Changing an antibody Fv against ThiS

The target is the thiamine biosynthesis protein ThiS from Bacillales.

Target sequence: MELRINGQPVTVPDTIVTIDDLIHHFKLNQRMIIVEQNRNILIKENHQKTTVQNGDHIELVQFVGGG

Starting Fv, with heavy (HC) and light (LC) chains each numbered sequentially: VH: EVTLKESGPALVKPTQTLTLTCTFSGFSLSTDVVGVGWIRQPPGKALEWLANIDNDDDKLYNPSLKNRLTISKDTSKNQVVLTMTNMDPVDTATYYCARLEEAGFDVWGQGTMVTVSS VL: DIQMTQSPSSLSASVGDRVTITCLASEDIRQILAWYQQKPGKAPKLLIYAAKYRQSGVPSRFSGSGSGTDYTLTISSLQPEDFATYYCQQLSKESLTFGGGTKVEIK

Modelled complex:
Amino acid sequence: MELRINGQPVTVPDTIVTIDDLIHHFKLNQRMIIVEQNRNILIKENHQKTTVQNGDHIELVQFVGGG
Amino acid sequence: EVTLKESGPALVKPTQTLTLTCTFSGFSLSTDVVGVGWIRQPPGKALEWLANIDNDDDKLYNPSLKNRLTISKDTSKNQVVLTMTNMDPVDTATYYCARLEEAGFDVWGQGTMVTVSS
Amino acid sequence: DIQMTQSPSSLSASVGDRVTITCLASEDIRQILAWYQQKPGKAPKLLIYAAKYRQSGVPSRFSGSGSGTDYTLTISSLQPEDFATYYCQQLSKESLTFGGGTKVEIK
């Protein structure tokens, strides 16, 4: 599956189904982040409910600390 | 139920260091993905963010106050501590601690009033 | 440092009115914005996080919208208990800047 993540082209395994799967794939599940999918901000409640589609534009934004 | 409570001196003299403790319950900085922050409000004025610390010990400071602030946590005691050096009468305010989650401070303490005067 | 310009600084409205409060950010904050309500002598209360999501227990008459630099809090039908000061806050950049506040008074 081909995505654009934080402005960069990225290939991820086709086993990635949800936004939550993507977060775990990048080991961000213990970080305070905000997810944006195709310019739509996603709250934590929706991470397990929202599917990732080939060609999606995703932003993984850390909004506290570390930068 | 999530709660936070601020404690510290009500009166501080100019040039002294203020130490404030936030004691919280209902969440953990060791097991939850959250932060705790400090916000102040001078009487009749707007809210001003000061600092926060998260579960990963990542710290962030208001740039205009960065050289005066230190934030730390003791996760075993459910406490976050803020120190602010070189206090001045303009620093007179109500000081709040609050939990940071999902792009917002979702639970606040009641606040503690700190007066800085000779 | 991101500046947050909140307007109006105060307003008077009647019960049942539609009230709109705006925040302008000096740069794109990517919808990482919160709205708070504060009553005199009380701590602030989170209303809206991530620009558009209501916090649990917040009445549906409160809604948030916006993107980029322009953000709006709307109260669709003002109630007597909505008499308060409202603040926006950006959490996108390291300064976590609050707006100057909007005092809502009932006529």
């Amino acid at each position: 599956m081909e995505l654009r993540i934080n402005g960069q082209p990225v290939t991820v395994p086709d086993t990635i189904v949800t936004i939550d799967d993507l977060i775990h794939h990048f080991k961000l599940n213990q970080r305070m982040i905000i997810v944006e999918q195709n310019r739509n901000i996603l709250i934590k409640e929706n991470h397990q409910k929202t599917t990732v589609q080939n060609g999606d534009h995703i932003e993984l934004v850390q909004f506290v600390g570390g930068g | 139920e999530v709660t936070l409570k601020e404690s510290g001196p009500a009166l501080v003299k100019p040039t002294q260091t203020l130490t404030l403790t936030c004691t919280f319950s209902g969440f953990s900085l060791s097991t939850d993905v959250v932060g705790v922050g400090w916000i102040r409000q001078p009487p009749g004025k707007a809210l001003e963010w000061l600092a926060n610390i998260d579960n990963d010990d990542d710290k962030l400071y208001n740039p205009s106050l960065k050289n005066r602030l230190t934030i730390s946590k003791d996760t075993s005691k459910n406490q976050v501590v803020l120190t602010m050096t070189n206090m001045d009468p303009v620093d007179t305010a109500t000081y709040y601690c609050a939990r940071l989650e999902e792009a917002g401070f979702d639970v606040w303490g009641q606040g503690t009033m700190v007066t800085v005067s000779s | 440092d991101i500046q947050m310009t909140q307007s109006p600084s105060s307003l008077s409205a009647s019960v049942g009115d539609r009230v709109t409060i705006t925040c302008l950010a000096s740069e794109d904050i990517r919808q990482i914005l919160a709205w708070y309500q504060q009553k005199p002598g009380k701590a602030p209360k989170l209303l809206i996080y991530a620009a558009k999501y209501r916090q649990s227990g917040v009445p549906s008459r409160f809604s948030g919208s916006g993107s980029g630099t322009d953000y709006t809090l709307t109260i669709s039908s003002l109630q007597p208990e909505d008499f308060a000061t409202y603040y926006c806050q950006q959490l996108s950049k390291e300064s976590l800047t609050f707006g100057g506040g909007t005092k809502v008074e009932i006529k």

Every structure and outcome here is computed, and nothing has been measured.

The first variant carries HC G35L in CDR-H1, where the glycine only grazes target Met32. The change is predicted to be neutral, so the starting design stays. The leucine rests against target Met32 and Phe63, but HC Asn55 loses its hydrogen bond to the backbone of target Gln30. Gains and losses may cancel.

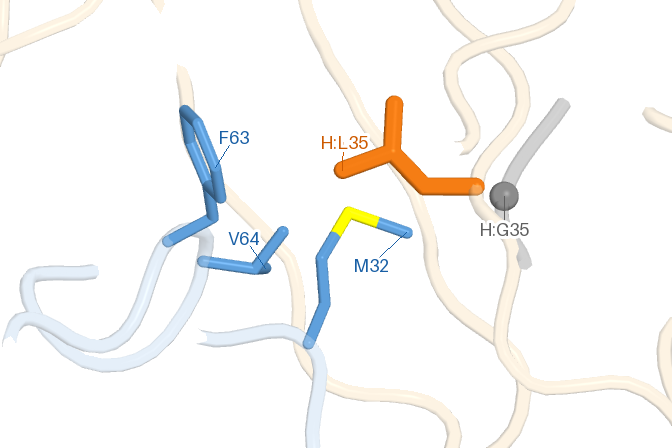
HC G35L beside target Met32, Phe63 and Val64, with the old side chain gray, the new one orange and target residues blue. Dashes in these pictures mark polar contacts in a single prediction; only those that persist from model to model count as bonds in the text.

Next comes HC A103Y in CDR-H3, where the alanine contacts target Ile34. Predicted affinity is higher, and this becomes the best design so far. The tyrosine spans target Ile34 and Ile41 and hydrogen bonds to the backbone of target Val35, in a strand. Its ring probably covers hydrophobic surface beyond the reach of a methyl group, while its hydroxyl finds a polar partner.

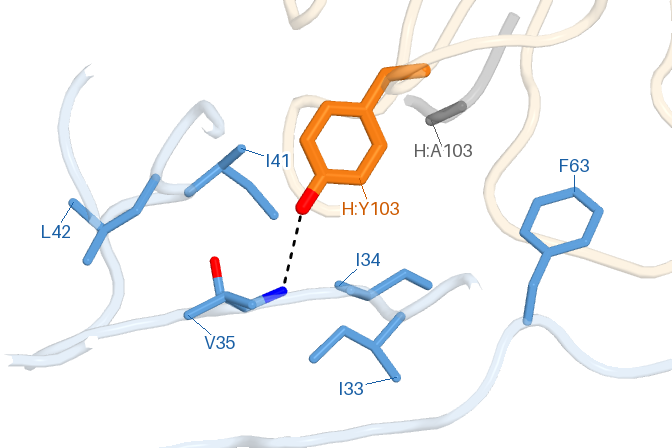
HC A103Y with target Ile34, Val35, Ile41 and Phe63.

HC T31V replaces a CDR-H1 threonine that just brushes target Gln30. Predicted affinity is about the same, and the threonine is retained. Valine makes equally marginal contact, which suggests that exchanging a hydroxyl for a methyl matters little at this edge.

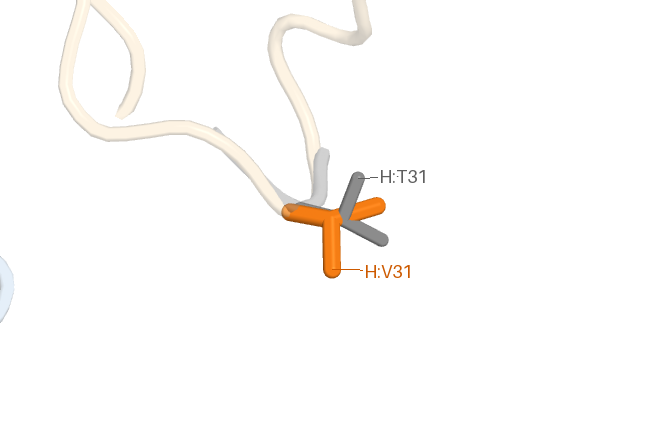
HC T31V, with no target residue close enough to be drawn.

Another variant combines HC N55M, E101K and E102V. In CDR-H2, HC Asn55 hydrogen bonds to the backbone of target Gln30. In CDR-H3, HC Glu101 forms a salt bridge with target Lys44, while HC Glu102 lies against target Ile43 and Lys44 and hydrogen bonds to the latter's backbone. The modelled interface deteriorates, and the set is dropped. HC Met55 and Val102 find contacts around target Met32, but those polar links vanish, as does the salt bridge from HC Asp58 to target Arg31. Lost polar pairing and added positive charge near target Lys44 are plausible causes, though no change is isolated.

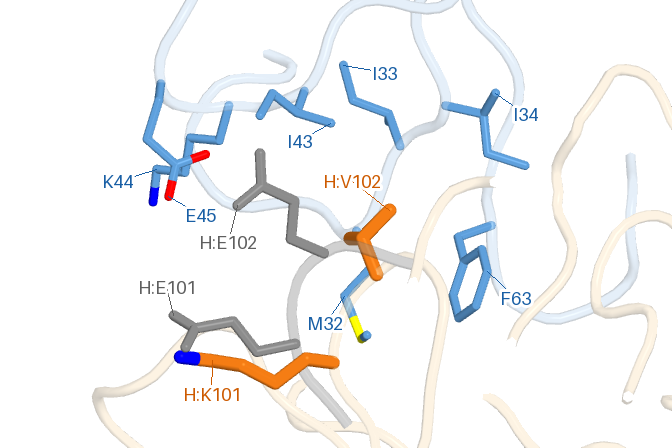
HC E102V and E101K with target Met32, Ile43, Lys44 and Phe63.

In CDR-L1, LC R30L replaces an arginine in faint contact with target Glu36 and Ile41. Predicted affinity is much lower, so the arginine stays. Leucine only skims the target, LC Ile32 loses target Ile41, and HC Glu102 loses its hydrogen bond to the target backbone. With target Glu36 and Glu59 nearby, the positive charge may matter more than the sparse contacts suggest.

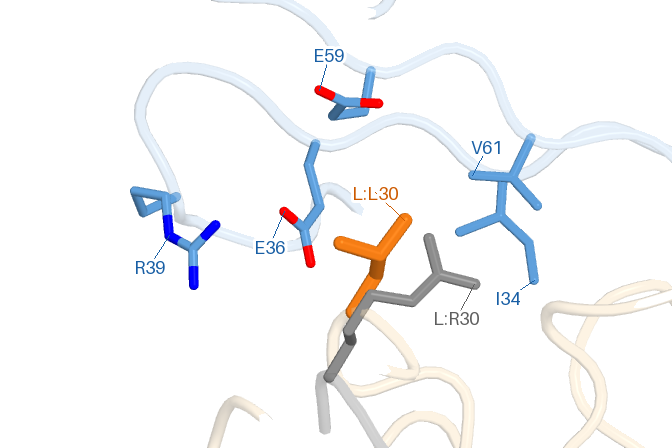
LC R30L with target Ile34, Glu36, Glu59 and Val61.

HC Y61D, LC I32Y and LC Y49G are then tried together. HC Tyr61 in CDR-H2 has no stable target contact, LC Ile32 in CDR-L1 touches target Ile34 and Ile41, and the framework residue LC Tyr49 leans on target Ile43. The combination is disfavored by the calculation and discarded. LC Tyr32 adds target Val61 and a hydrogen bond to target Glu36, but LC Gly49 leaves target Ile43, HC Glu102 lets go of target Lys44, and HC Asp61 finds no partner. Removing the framework ring may outweigh the gains, although the effects cannot be separated.

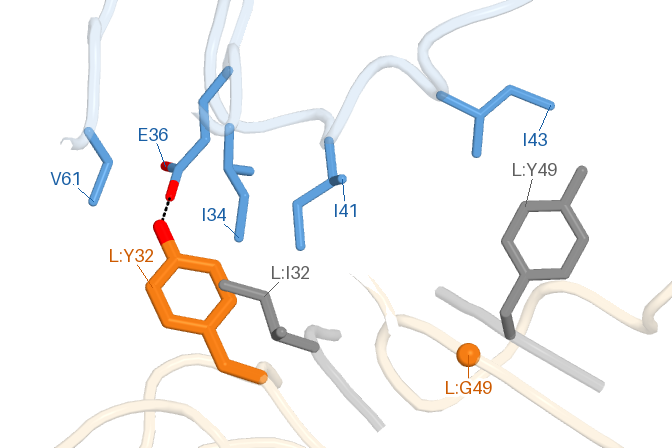
LC I32Y and Y49G with target Ile34, Glu36, Ile41 and Ile43.

HC E102D shortens the CDR-H3 glutamate that meets target Ile43 and Lys44 and hydrogen bonds to the lysine's backbone. This is predicted to be beneficial and joins HC A103Y in the best design so far. Aspartate keeps those interactions, and the backbone of HC Val33 gains a hydrogen bond to target Lys44. The shorter acid may hold the start of this target helix with less flexibility to give up.

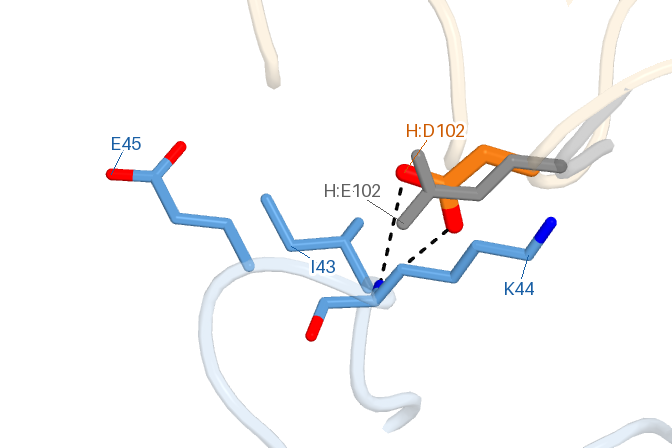
HC E102D with target Ile43, Lys44 and Glu45.

HC Y103A restores the original alanine. By now the tyrosine contacts target Ile34, Ile41, Ile43 and Phe63 and hydrogen bonds to the backbone of target Val35 and Leu42. The modelled interface deteriorates sharply, and the tyrosine is kept. Alanine reaches only target Ile34, and light chain contacts with target Arg39, Ile41 and Phe63 also fall away, despite a new salt bridge from LC Arg30 to target Glu59. The tyrosine appears to anchor its neighbors as well as itself.

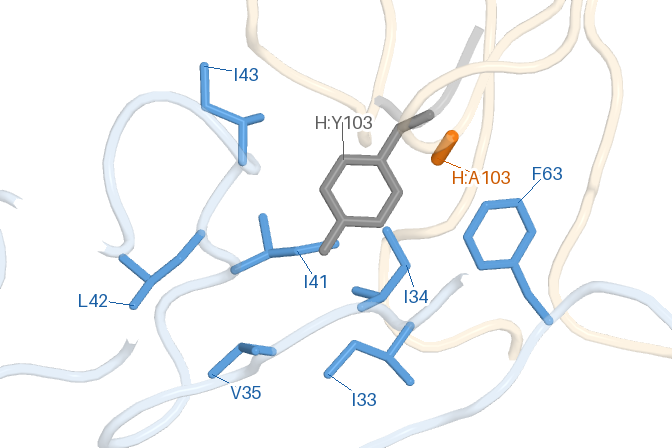
HC Y103A with target Ile34, Val35, Ile41, Leu42, Ile43 and Phe63.

In CDR-H2, HC D54N changes an aspartate that rests against target Met32. The calculation shows no clear preference, so the aspartate remains. Asparagine makes the same contact, implying that shape matters more than charge here.

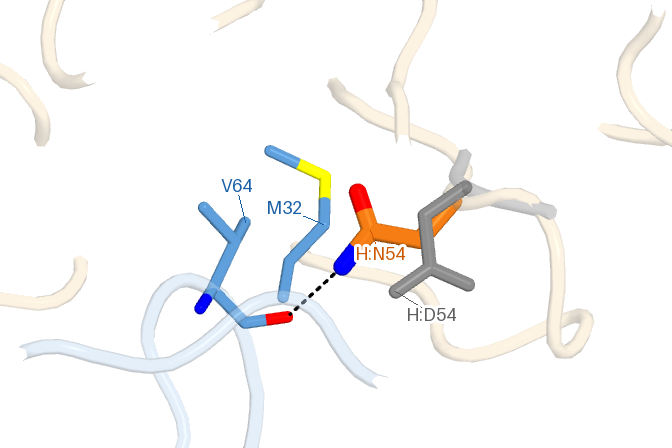
HC D54N with target Met32 and Val64.

HC L60M, in the same loop, replaces a leucine touching target Val64. Predicted affinity is essentially unchanged, and the change is not adopted. Methionine extends to target Gly65, and HC Lys59 gains a backbone hydrogen bond with target Gly66, but LC Asp28 loses its salt bridge to target Arg39. Extra contact with the glycine-rich, probably flexible target tail may be worth little.

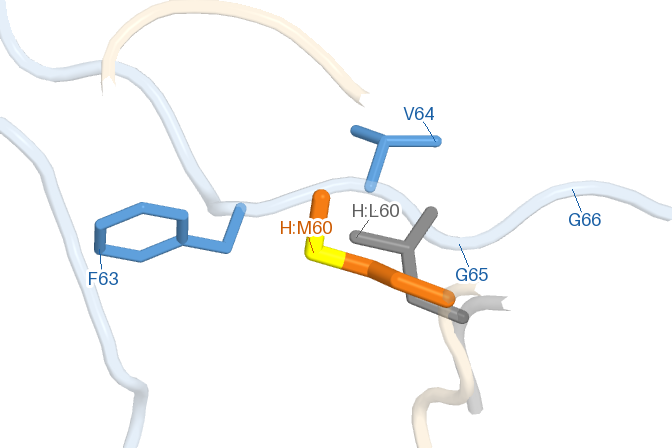
HC L60M with target Val64, Gly65 and Gly66.

The next variant brings together HC E101Y, HC D102G and LC Y49T. HC Glu101 pairs with the charge of target Lys44, HC Asp102 holds that residue's backbone and touches target Ile43, and LC Tyr49 also contacts target Ile43. The set is predicted to be deleterious and is left behind. HC Tyr101 lies against target Lys44, but the glycine and threonine scarcely reach the target. A looser hold around target Ile43 and Lys44 is the likely cost, though no single change can be blamed.

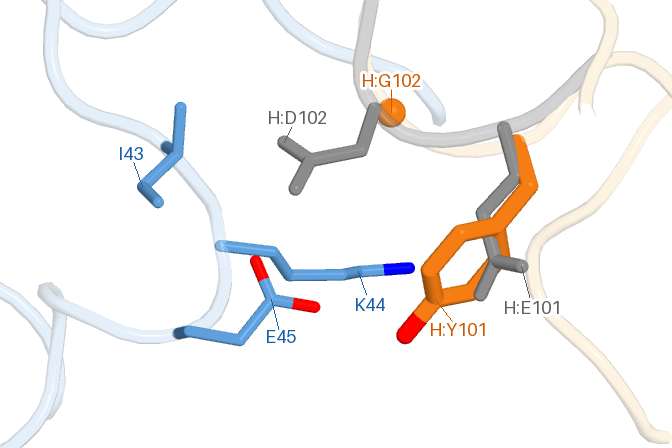
HC D102G and E101Y with target Ile43, Lys44 and Glu45.

LC L91W enlarges a CDR-L3 leucine that sits against target Phe63. The calculation strongly disfavors it, so the leucine stays. Tryptophan touches target Met32 as well as Phe63, while HC Glu101 loses its salt bridge to target Lys44. The bulky ring may disturb CDR-H3, but the contacts alone do not explain so large a decline.

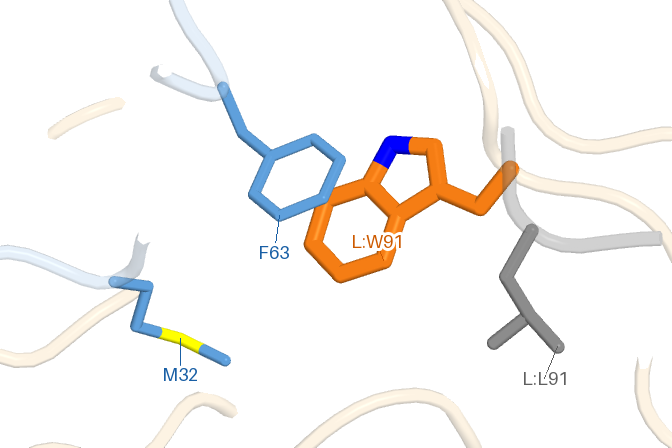
LC L91W with target Met32 and Phe63.

LC R30Y revisits the CDR-L1 arginine, now lightly touching target Ile34, Glu36 and Ile41. Predicted affinity is lower, and the arginine is again retained. Tyrosine makes only glancing contact with target Glu36 and Ile41. Both this and the leucine variant fit a preference for positive charge beside the target's acidic residues.

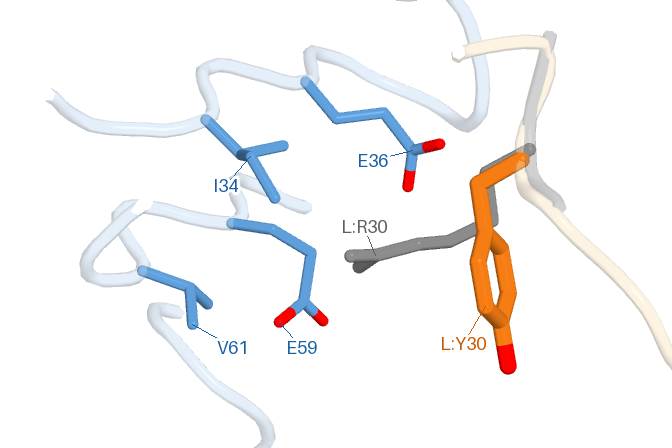
LC R30Y with target Ile34, Glu36, Glu59 and Val61.

In CDR-L2, LC A50R replaces an alanine at the fringe of target Ile41 and Ile43. It is predicted to be strongly deleterious and is not kept. The arginine cannot be placed reliably in the model, so its contacts are unknown. A long, charged side chain may simply be hard to accommodate beside these isoleucines.

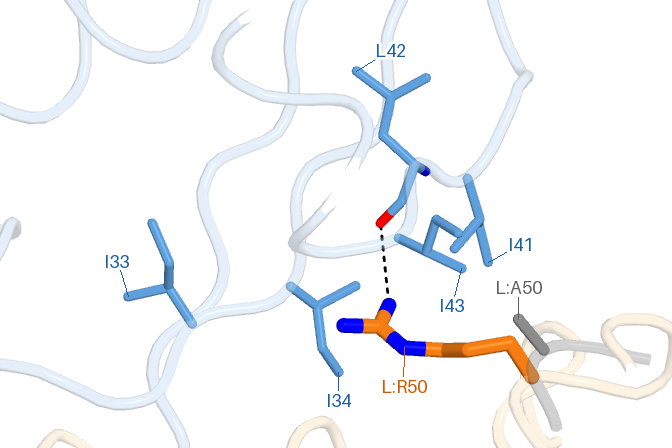
LC A50R with target Ile34, Ile41, Leu42 and Ile43.

HC V33I, L60S and E101Y make up the next variant. In CDR-H1, HC Val33 contacts target Gln30, Arg31 and Met32, and its backbone hydrogen bonds to target Lys44. HC Leu60 touches target Val64, and HC Glu101 has its salt bridge to target Lys44. The modelled interface improves, and all three changes are carried forward. HC Ile33 covers the same loop without the hydrogen bond, HC Ser60 largely withdraws from the target, and HC Tyr101 lies along target Lys44. Elsewhere, HC Asp54 gains target Val64, HC Tyr103 settles against target Leu42, and LC Gln31 meets target Ile41. A closer overall fit may be responsible, but no change can be credited alone, and HC E101Y also appears in a disfavored combination.

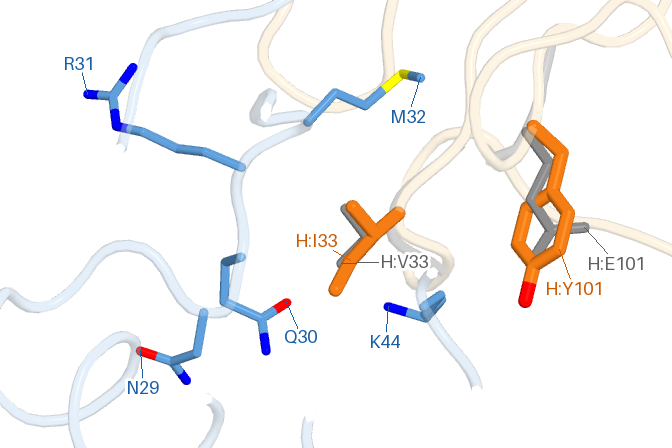
HC V33I and E101Y with target Gln30, Arg31, Met32 and Lys44.

The best design overall carries HC V33I, L60S, E101Y, E102D and A103Y, with the light chain unchanged. Its predicted affinity is much higher than that of the starting design, and its interface is modelled with confidence.

Final sequence: VH: EVTLKESGPALVKPTQTLTLTCTFSGFSLSTDIVGVGWIRQPPGKALEWLANIDNDDDKSYNPSLKNRLTISKDTSKNQVVLTMTNMDPVDTATYYCARLYDYGFDVWGQGTMVTVSS VL: DIQMTQSPSSLSASVGDRVTITCLASEDIRQILAWYQQKPGKAPKLLIYAAKYRQSGVPSRFSGSGSGTDYTLTISSLQPEDFATYYCQQLSKESLTFGGGTKVEIK

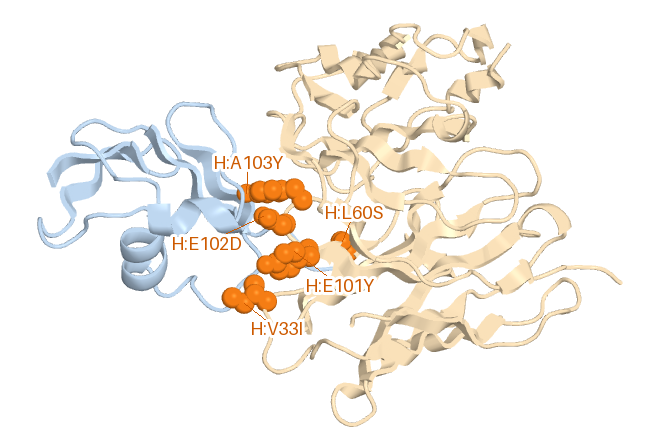
The whole final complex, with the target pale blue, the binder pale orange and side chains that differ from the start as orange spheres.

Against ThiS, the predictions favor covering the hydrophobic surface of target Ile34, Ile41, Ile43 and Phe63 while hydrogen bonding to the nearby backbone. Tyrosine at HC 103 does both and has the clearest support. At HC 102, a short acid is favored against target Lys44. Arginine at LC 30, which ends up in a salt bridge with target Glu36, is preferred to leucine or tyrosine.

Evidence from combined changes is less certain, but it is consistent with a branched hydrophobic residue at HC 33, asparagine at HC 55, an aromatic ring at LC 49, and tyrosine or glutamate at HC 101. The final model also pairs HC Asp56 and Asp58 with target Arg31 and LC Asp28 with target Arg39, though no variant changes these acids.

The calculations argue against tryptophan at LC 91, arginine at LC 50, and combinations that strip away the side chains holding target Ile43 and Lys44. They are indifferent to the single changes tried at HC 31, 35, 54 and 60, even those that add contacts, so new contact is best weighed against what the rest of the interface gives up.